# Side-chain requirements of a nanobody against a Clostridium transcription factor

The binding site on this putative phage-related transcriptional factor from Clostridium mixes hydrophobic side chains with exposed strand backbone and charges of both signs. A nanobody (VHH) must cover the nonpolar surface while accommodating the polar groups around it. Every structure and binding effect described here is a computational prediction, not a measurement.

Target sequence: MIKIYISDLLGKYKKNQAWLAQETGIRPASISNFYYEKVKRIELDQLEAIYKAFKQLDKNIKFTDIINIVDNEEKAKD

Starting nanobody: EVQLVESGGGLVQPGGSLTLSCAASGSSSSIYLAAWYRQAPGKKRELVAGISPYVETVYMDSVKGRFTISRDNAKNSVYLQMNSLRAEDTAVYYCAALLLDRRSGRIDFLYWGQGTLVTVSS

Co-folded model of the target and the binder:
Amino acid sequence: MIKIYISDLLGKYKKNQAWLAQETGIRPASISNFYYEKVKRIELDQLEAIYKAFKQLDKNIKFTDIINIVDNEEKAKD
Amino acid sequence: EVQLVESGGGLVQPGGSLTLSCAASGSSSSIYLAAWYRQAPGKKRELVAGISPYVETVYMDSVKGRFTISRDNAKNSVYLQMNSLRAEDTAVYYCAALLLDRRSGRIDFLYWGQGTLVTVSS
């Protein structure tokens, strides 16, 4: 199971989906799908742009703070 | 079709070392984000170590300084070097990965290996 932490990160840094769309150049609809975890695949360039956007806010951010692998037993969408 | 294949598990004495390997099959897909998990008998599966495509690593606290995760993109493989092994490290170790399709630039979610047993016993 894959967990996408974009909603948590936007909350933590007091940003919104509009900021992320502007910062990354990604369409707002795609940002919404990442925010609500409605994706089963992601384009490489989109993921890299999102990572760079959050890295600019916090140099200590790690890639696994944005997206990570969780086991099936703990369900990411609970 | 892509599979993750783990190897390197076995029986080792306390203080010993093992290297686990995880390789992705298929020439068009490469390991993007990878992690090692472990599950001891009667316990929940737990994250041991993770590695990003930028070679950023994370470790659970109990293995920091003893385990090292690494990757070799040319071999499409991820490794876990386990040193100073302890009895509490006994578990089945699982490789998990997100795979990048180099042709399409898409990252398909969630592949798991079948697990490799590590037993630390005198």

Numbering is sequential along each chain. Residues belong to the binder unless labelled as the target's. Each variant is compared with the parent sequence, the best design up to that point.

## 1. Y54F

In CDR2, Y54 rests against target Y51 and F63. Y54F leaves the nanobody an about equally good binder in the prediction, and the parent sequence stands. F54 only grazes target E48, while V58 gains contact with target T64. The hydroxyl appears dispensable.

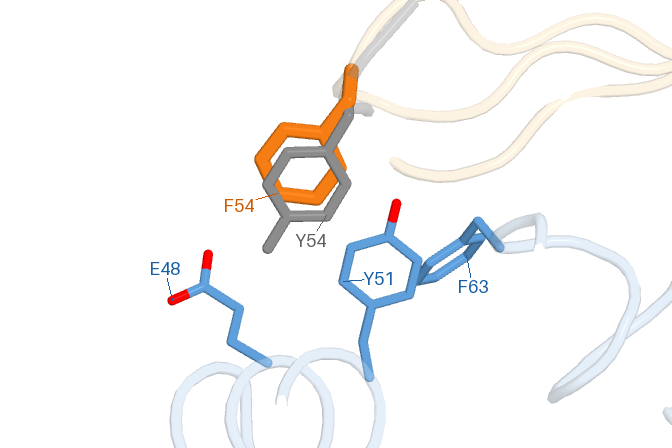
Y54F is shown with the old side chain in gray, the new one in orange and target E48, Y51 and F63 in blue. Here and below, any dashes link polar atoms that lie close in one sampled model; the text follows the consensus of the predictions, so the two can differ.

## 2. A97G/D108G

In CDR3, A97 lightly contacts target I69, and D108 forms a salt bridge with target R41. The pair is expected to leave binding essentially as is and is not retained. The bridge disappears, as does the contact of L98 with target I69, suggesting that neither is essential.

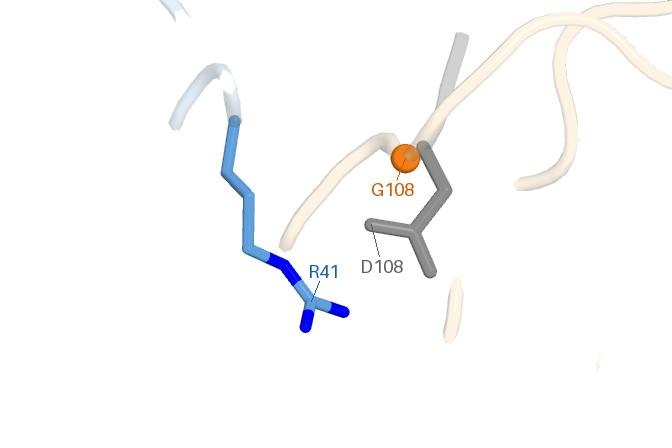
D108G is shown beside target R41.

## 3. R106I

R106 in CDR3 forms a salt bridge with target E43 but also lies against the like-charged target R41. With R106I introduced, predicted affinity rises, and this variant becomes the parent sequence. I106 keeps the packing against target R41. Relief of charge repulsion probably outweighs the lost bridge.

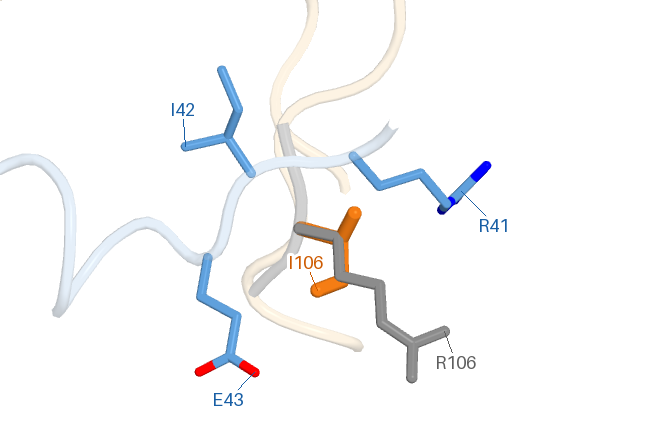
R106I is shown with target R41, I42 and E43.

## 4. S52F

The small S52 in CDR2 touches target F63. Variant S52F gives a large predicted affinity loss and is dropped. No reliable bound structure emerges, so the cause is uncertain, but a phenyl ring may not fit where serine does.

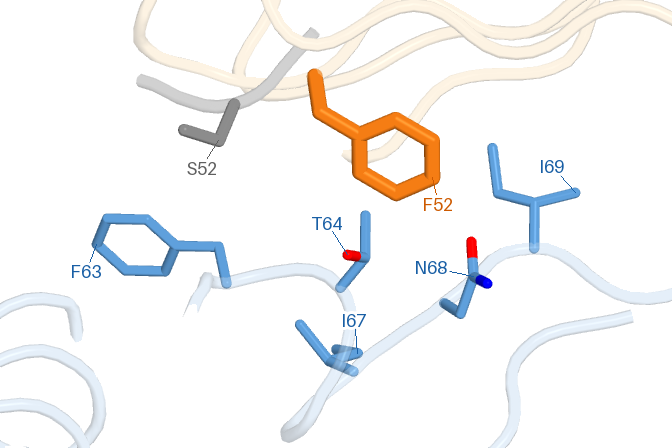
S52F is shown with target F63, T64 and I67 to I69.

## 5. L33Q/G105R

L33 in CDR1 contacts target N68 and I69, while G105 in CDR3 shares a backbone hydrogen bond with target L44. L33Q/G105R makes the nanobody a stronger predicted binder, and both mutations join the parent sequence.

Q33 hydrogen-bonds to the backbone of target I67 and still touches target I69. R105 keeps the backbone bond, packs against target L44 and forms a salt bridge with target D45. Elsewhere, L47 meets target V70 and E56 hydrogen-bonds to target T64. Either new polar pairing could explain the gain, since neither mutation is tested alone.

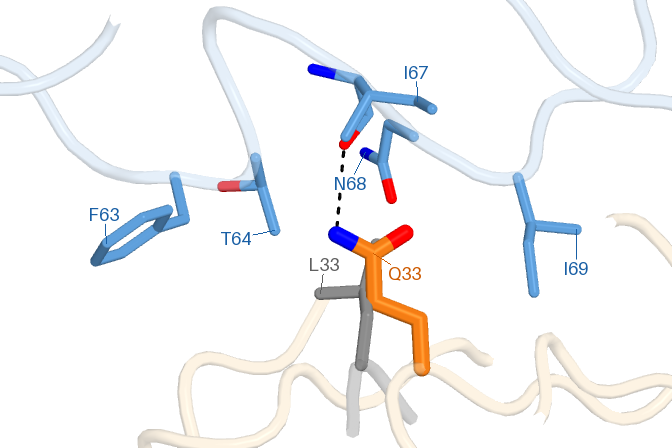
L33Q is shown with target F63, T64 and I67 to I69.

## 6. Y54I/F109W

Y54 contacts target F63. F109 in CDR3 nestles among target I2, I4, V39, K40, R41, I42 and I67, with a backbone hydrogen bond to target K40. The pair is expected to weaken binding greatly and is discarded. The complex cannot be modelled with confidence. An oversized indole at 109, loss of the ring at 54, or both may be responsible.

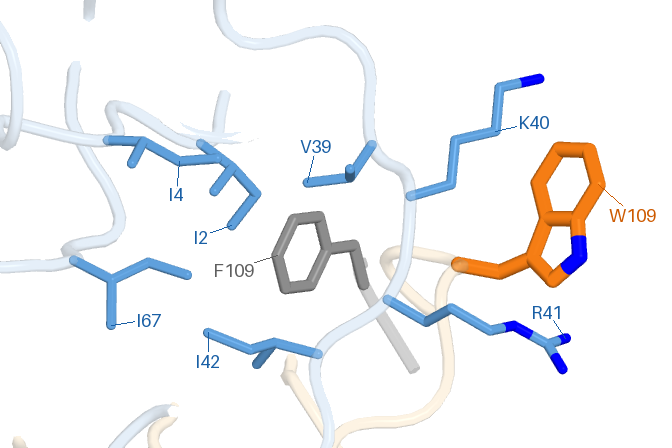
F109W is overlaid on the parent pose among target I2, I4, V39 to I42 and I67.

## 7. V58N

V58 in CDR2 has no persistent target contact. With V58N introduced, computed affinity rises, and the mutation is carried forward. N58 only brushes target N68, and E56 loses a hydrogen bond to target T64, so the contacts do not explain the gain.

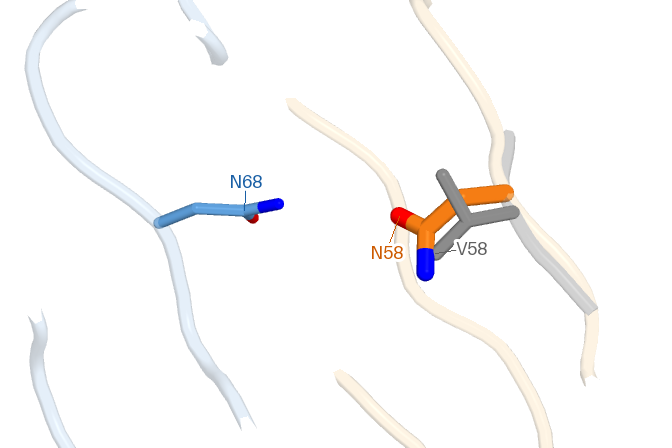
V58N is shown beside target N68.

## 8. V55E/F109L

V55 in CDR2 makes no lasting contact, whereas F109 fills the hydrophobic pocket around target I2, I4 and I42. Variant V55E/F109L shows a predicted affinity loss and is not kept. E55 likewise finds no steady partner, and L109 touches only target K40. Reduced pocket packing is the likelier cause, although this variant alone cannot separate the mutations.

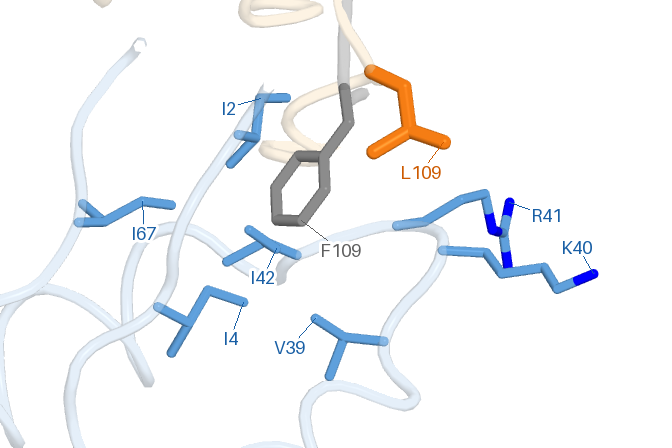
F109L is shown among target I2, I4, V39 to I42 and I67.

## 9. E56R/F109V

E56 in CDR2 lies against target K62 and F63 and hydrogen-bonds to the backbone of target F63 and T64. F109 occupies its pocket. E56R/F109V leaves a much weaker predicted binder and is rejected. No dependable pose is obtained. Arginine cannot replace a carboxylate as a hydrogen-bond acceptor, and valine probably underfills the pocket, so both may contribute.

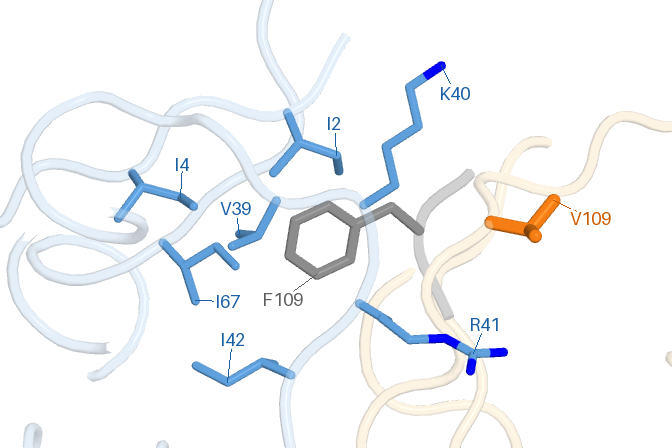
F109V is overlaid on the parent pose among target I2, I4, V39 to I42 and I67.

## 10. A35V

A35 in CDR1 sits against target I69. A35V is expected to weaken binding sharply and is not adopted. V35 keeps that contact, but Q33 and Y37 lose hydrogen bonds to the backbone of target I67 and M1, respectively, and L47 parts from target V70. The extra bulk plausibly pushes the surfaces apart.

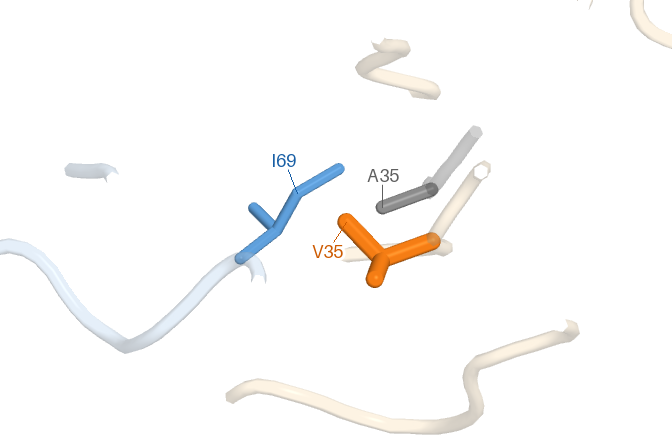
A35V is shown beside target I69.

## 11. I106Y

I106 leans on target R41. With I106Y introduced, modelled affinity holds roughly steady, and isoleucine stays. Y106 spreads over target R41, I42 and E43, while R105 gains a salt bridge to target E43 and loses packing with target L44. The similar showing of two uncharged residues suggests that charge matters more than shape here.

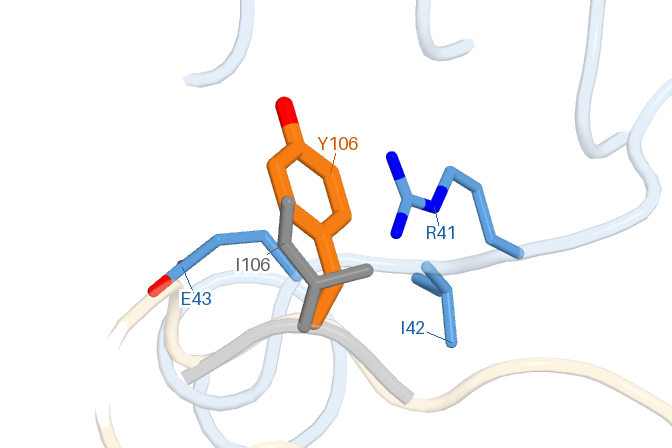
I106Y is shown with target R41, I42 and E43.

## 12. F109L

The F109 ring spans the pocket lined by target I2, I4, V39, I42 and I67. Variant F109L gives a predicted affinity loss and is set aside. L109 retains only packing with target K40, without the backbone hydrogen bond. This mutation could account for the loss in variant 8, and hydrophobicity alone seems insufficient here.

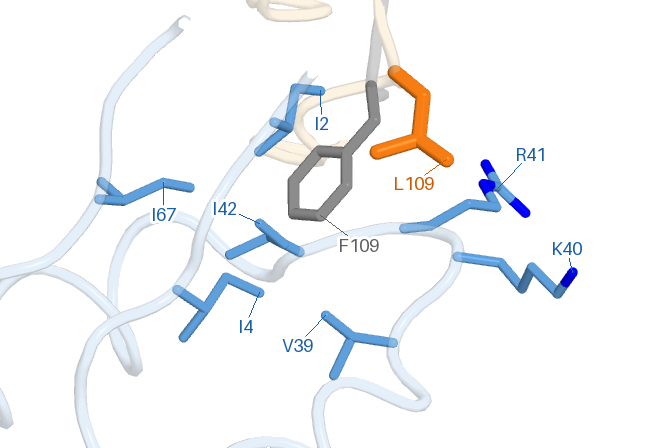
F109L is shown with target I2, I4, V39 to I42 and I67.

## 13. Y54N

Y54 meets the aromatic target residues Y51 and F63. Y54N leaves the nanobody a weaker binder in the prediction, so tyrosine remains. N54 has no stable contact, Y32 and P53 lose touch with target F63, and Q33 loses its bond to target I67. A ring at 54 may help seat the neighbouring loops, consistent with the tolerance of phenylalanine.

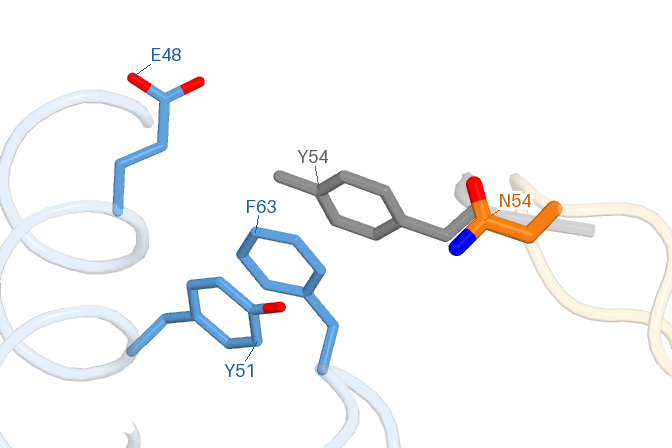
Y54N is shown with target E48, Y51 and F63.

## 14. L98V/D108E

L98 in CDR3 contacts target I2 and I69, and D108 pairs with target R41. The mutations are expected to weaken binding and are not retained. Both new residues keep the same partners, so the contacts neither explain the loss nor assign it to one mutation.

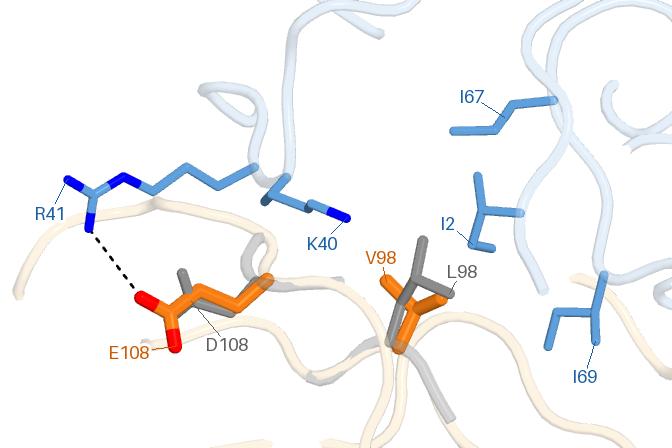
L98V/D108E is shown with target I2, K40, R41, I67 and I69.

## 15. F109G

F109 packs into its pocket and bonds to the backbone of target K40. With F109G introduced, predicted affinity falls steeply, and the parent sequence stands. No bound arrangement is modelled reliably. Removing the side chain presumably empties the pocket and loosens CDR3.

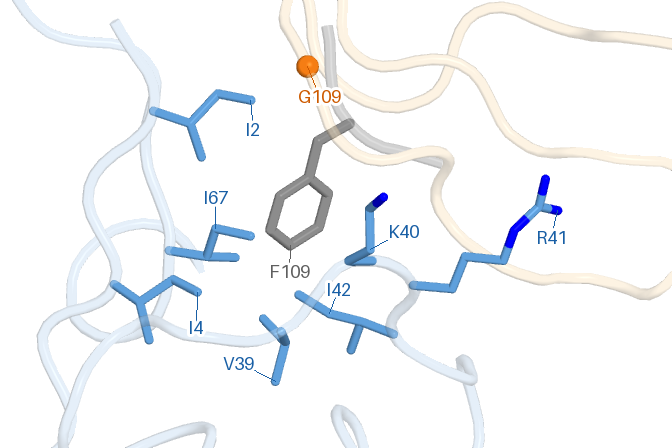
F109G is shown among target I2, I4, V39 to I42 and I67.

## 16. N58L

N58 makes glancing contact with target N68. Variant N58L shows a predicted affinity loss, so asparagine is kept. L58 is similarly peripheral, and Y37 loses its hydrogen bond to the backbone of target M1. Valine and leucine both rank below asparagine, suggesting that this edge position prefers a polar side chain.

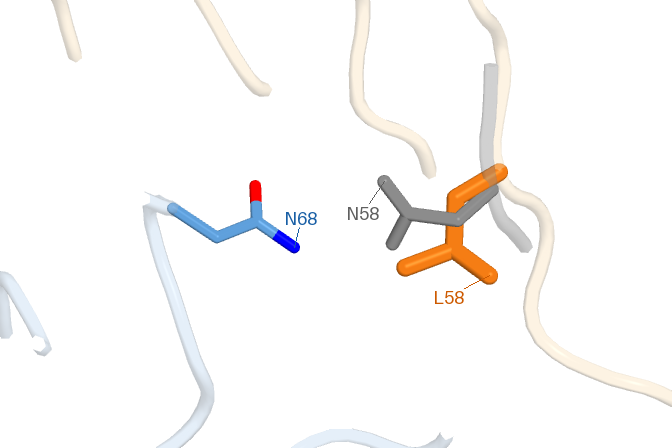
N58L is shown beside target N68.

## 17. Y54I/L98V

Y54 contacts target Y51 and F63, and L98 contacts target I2 and I69. Y54I/L98V leaves a far weaker predicted binder and is discarded. Its placement on the target is unresolved. The loss exceeds that of variant 14, which shares L98V, pointing to a cost of removing the ring at 54, although Y54I is never tested alone.

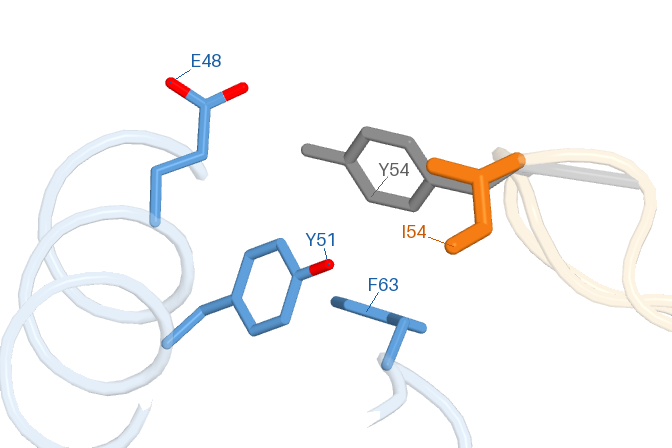
Y54I is overlaid on the parent pose with target E48, Y51 and F63.

## Final design and target preferences

The best design is variant 7, which carries L33Q/V58N/G105R/R106I and is predicted to bind far better than the start, with a confidently modelled interface.

Final sequence: EVQLVESGGGLVQPGGSLTLSCAASGSSSSIYQAAWYRQAPGKKRELVAGISPYVETNYMDSVKGRFTISRDNAKNSVYLQMNSLRAEDTAVYYCAALLLDRRSRIIDFLYWGQGTLVTVSS

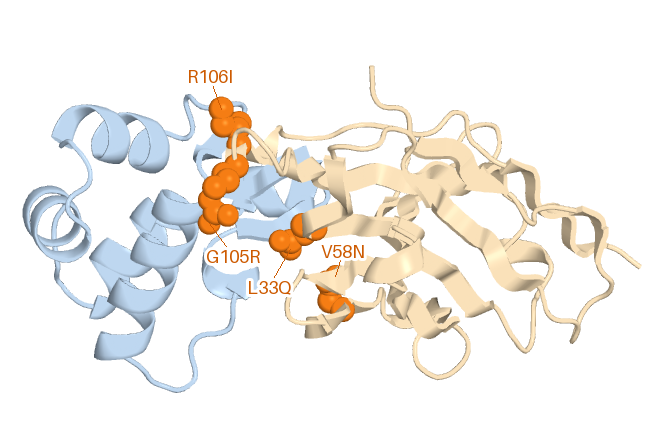
The final complex is shown with the target in pale blue, the binder in pale orange and side chains that differ from the start as orange spheres.

The predictions favor a CDR3 that pairs with the target backbone through positions 105, 107 and 109, with phenylalanine at 109 filling the pocket. They also favor an aromatic residue at 54 near target Y51 and F63, and small residues at 35 and 52. Around this core, the preferred residues are an uncharged one at 106 beside target R41, asparagine at 58 and, as a pair, Q33 facing the target backbone and R105 facing target D45. E56 and L98 are reasonable to keep, though the evidence comes only from double mutants.

The predictions disfavor shrinking 109, adding bulk at 35 or 52, removing the ring at 54, placing an aliphatic residue at 58, and putting a positive charge at 106.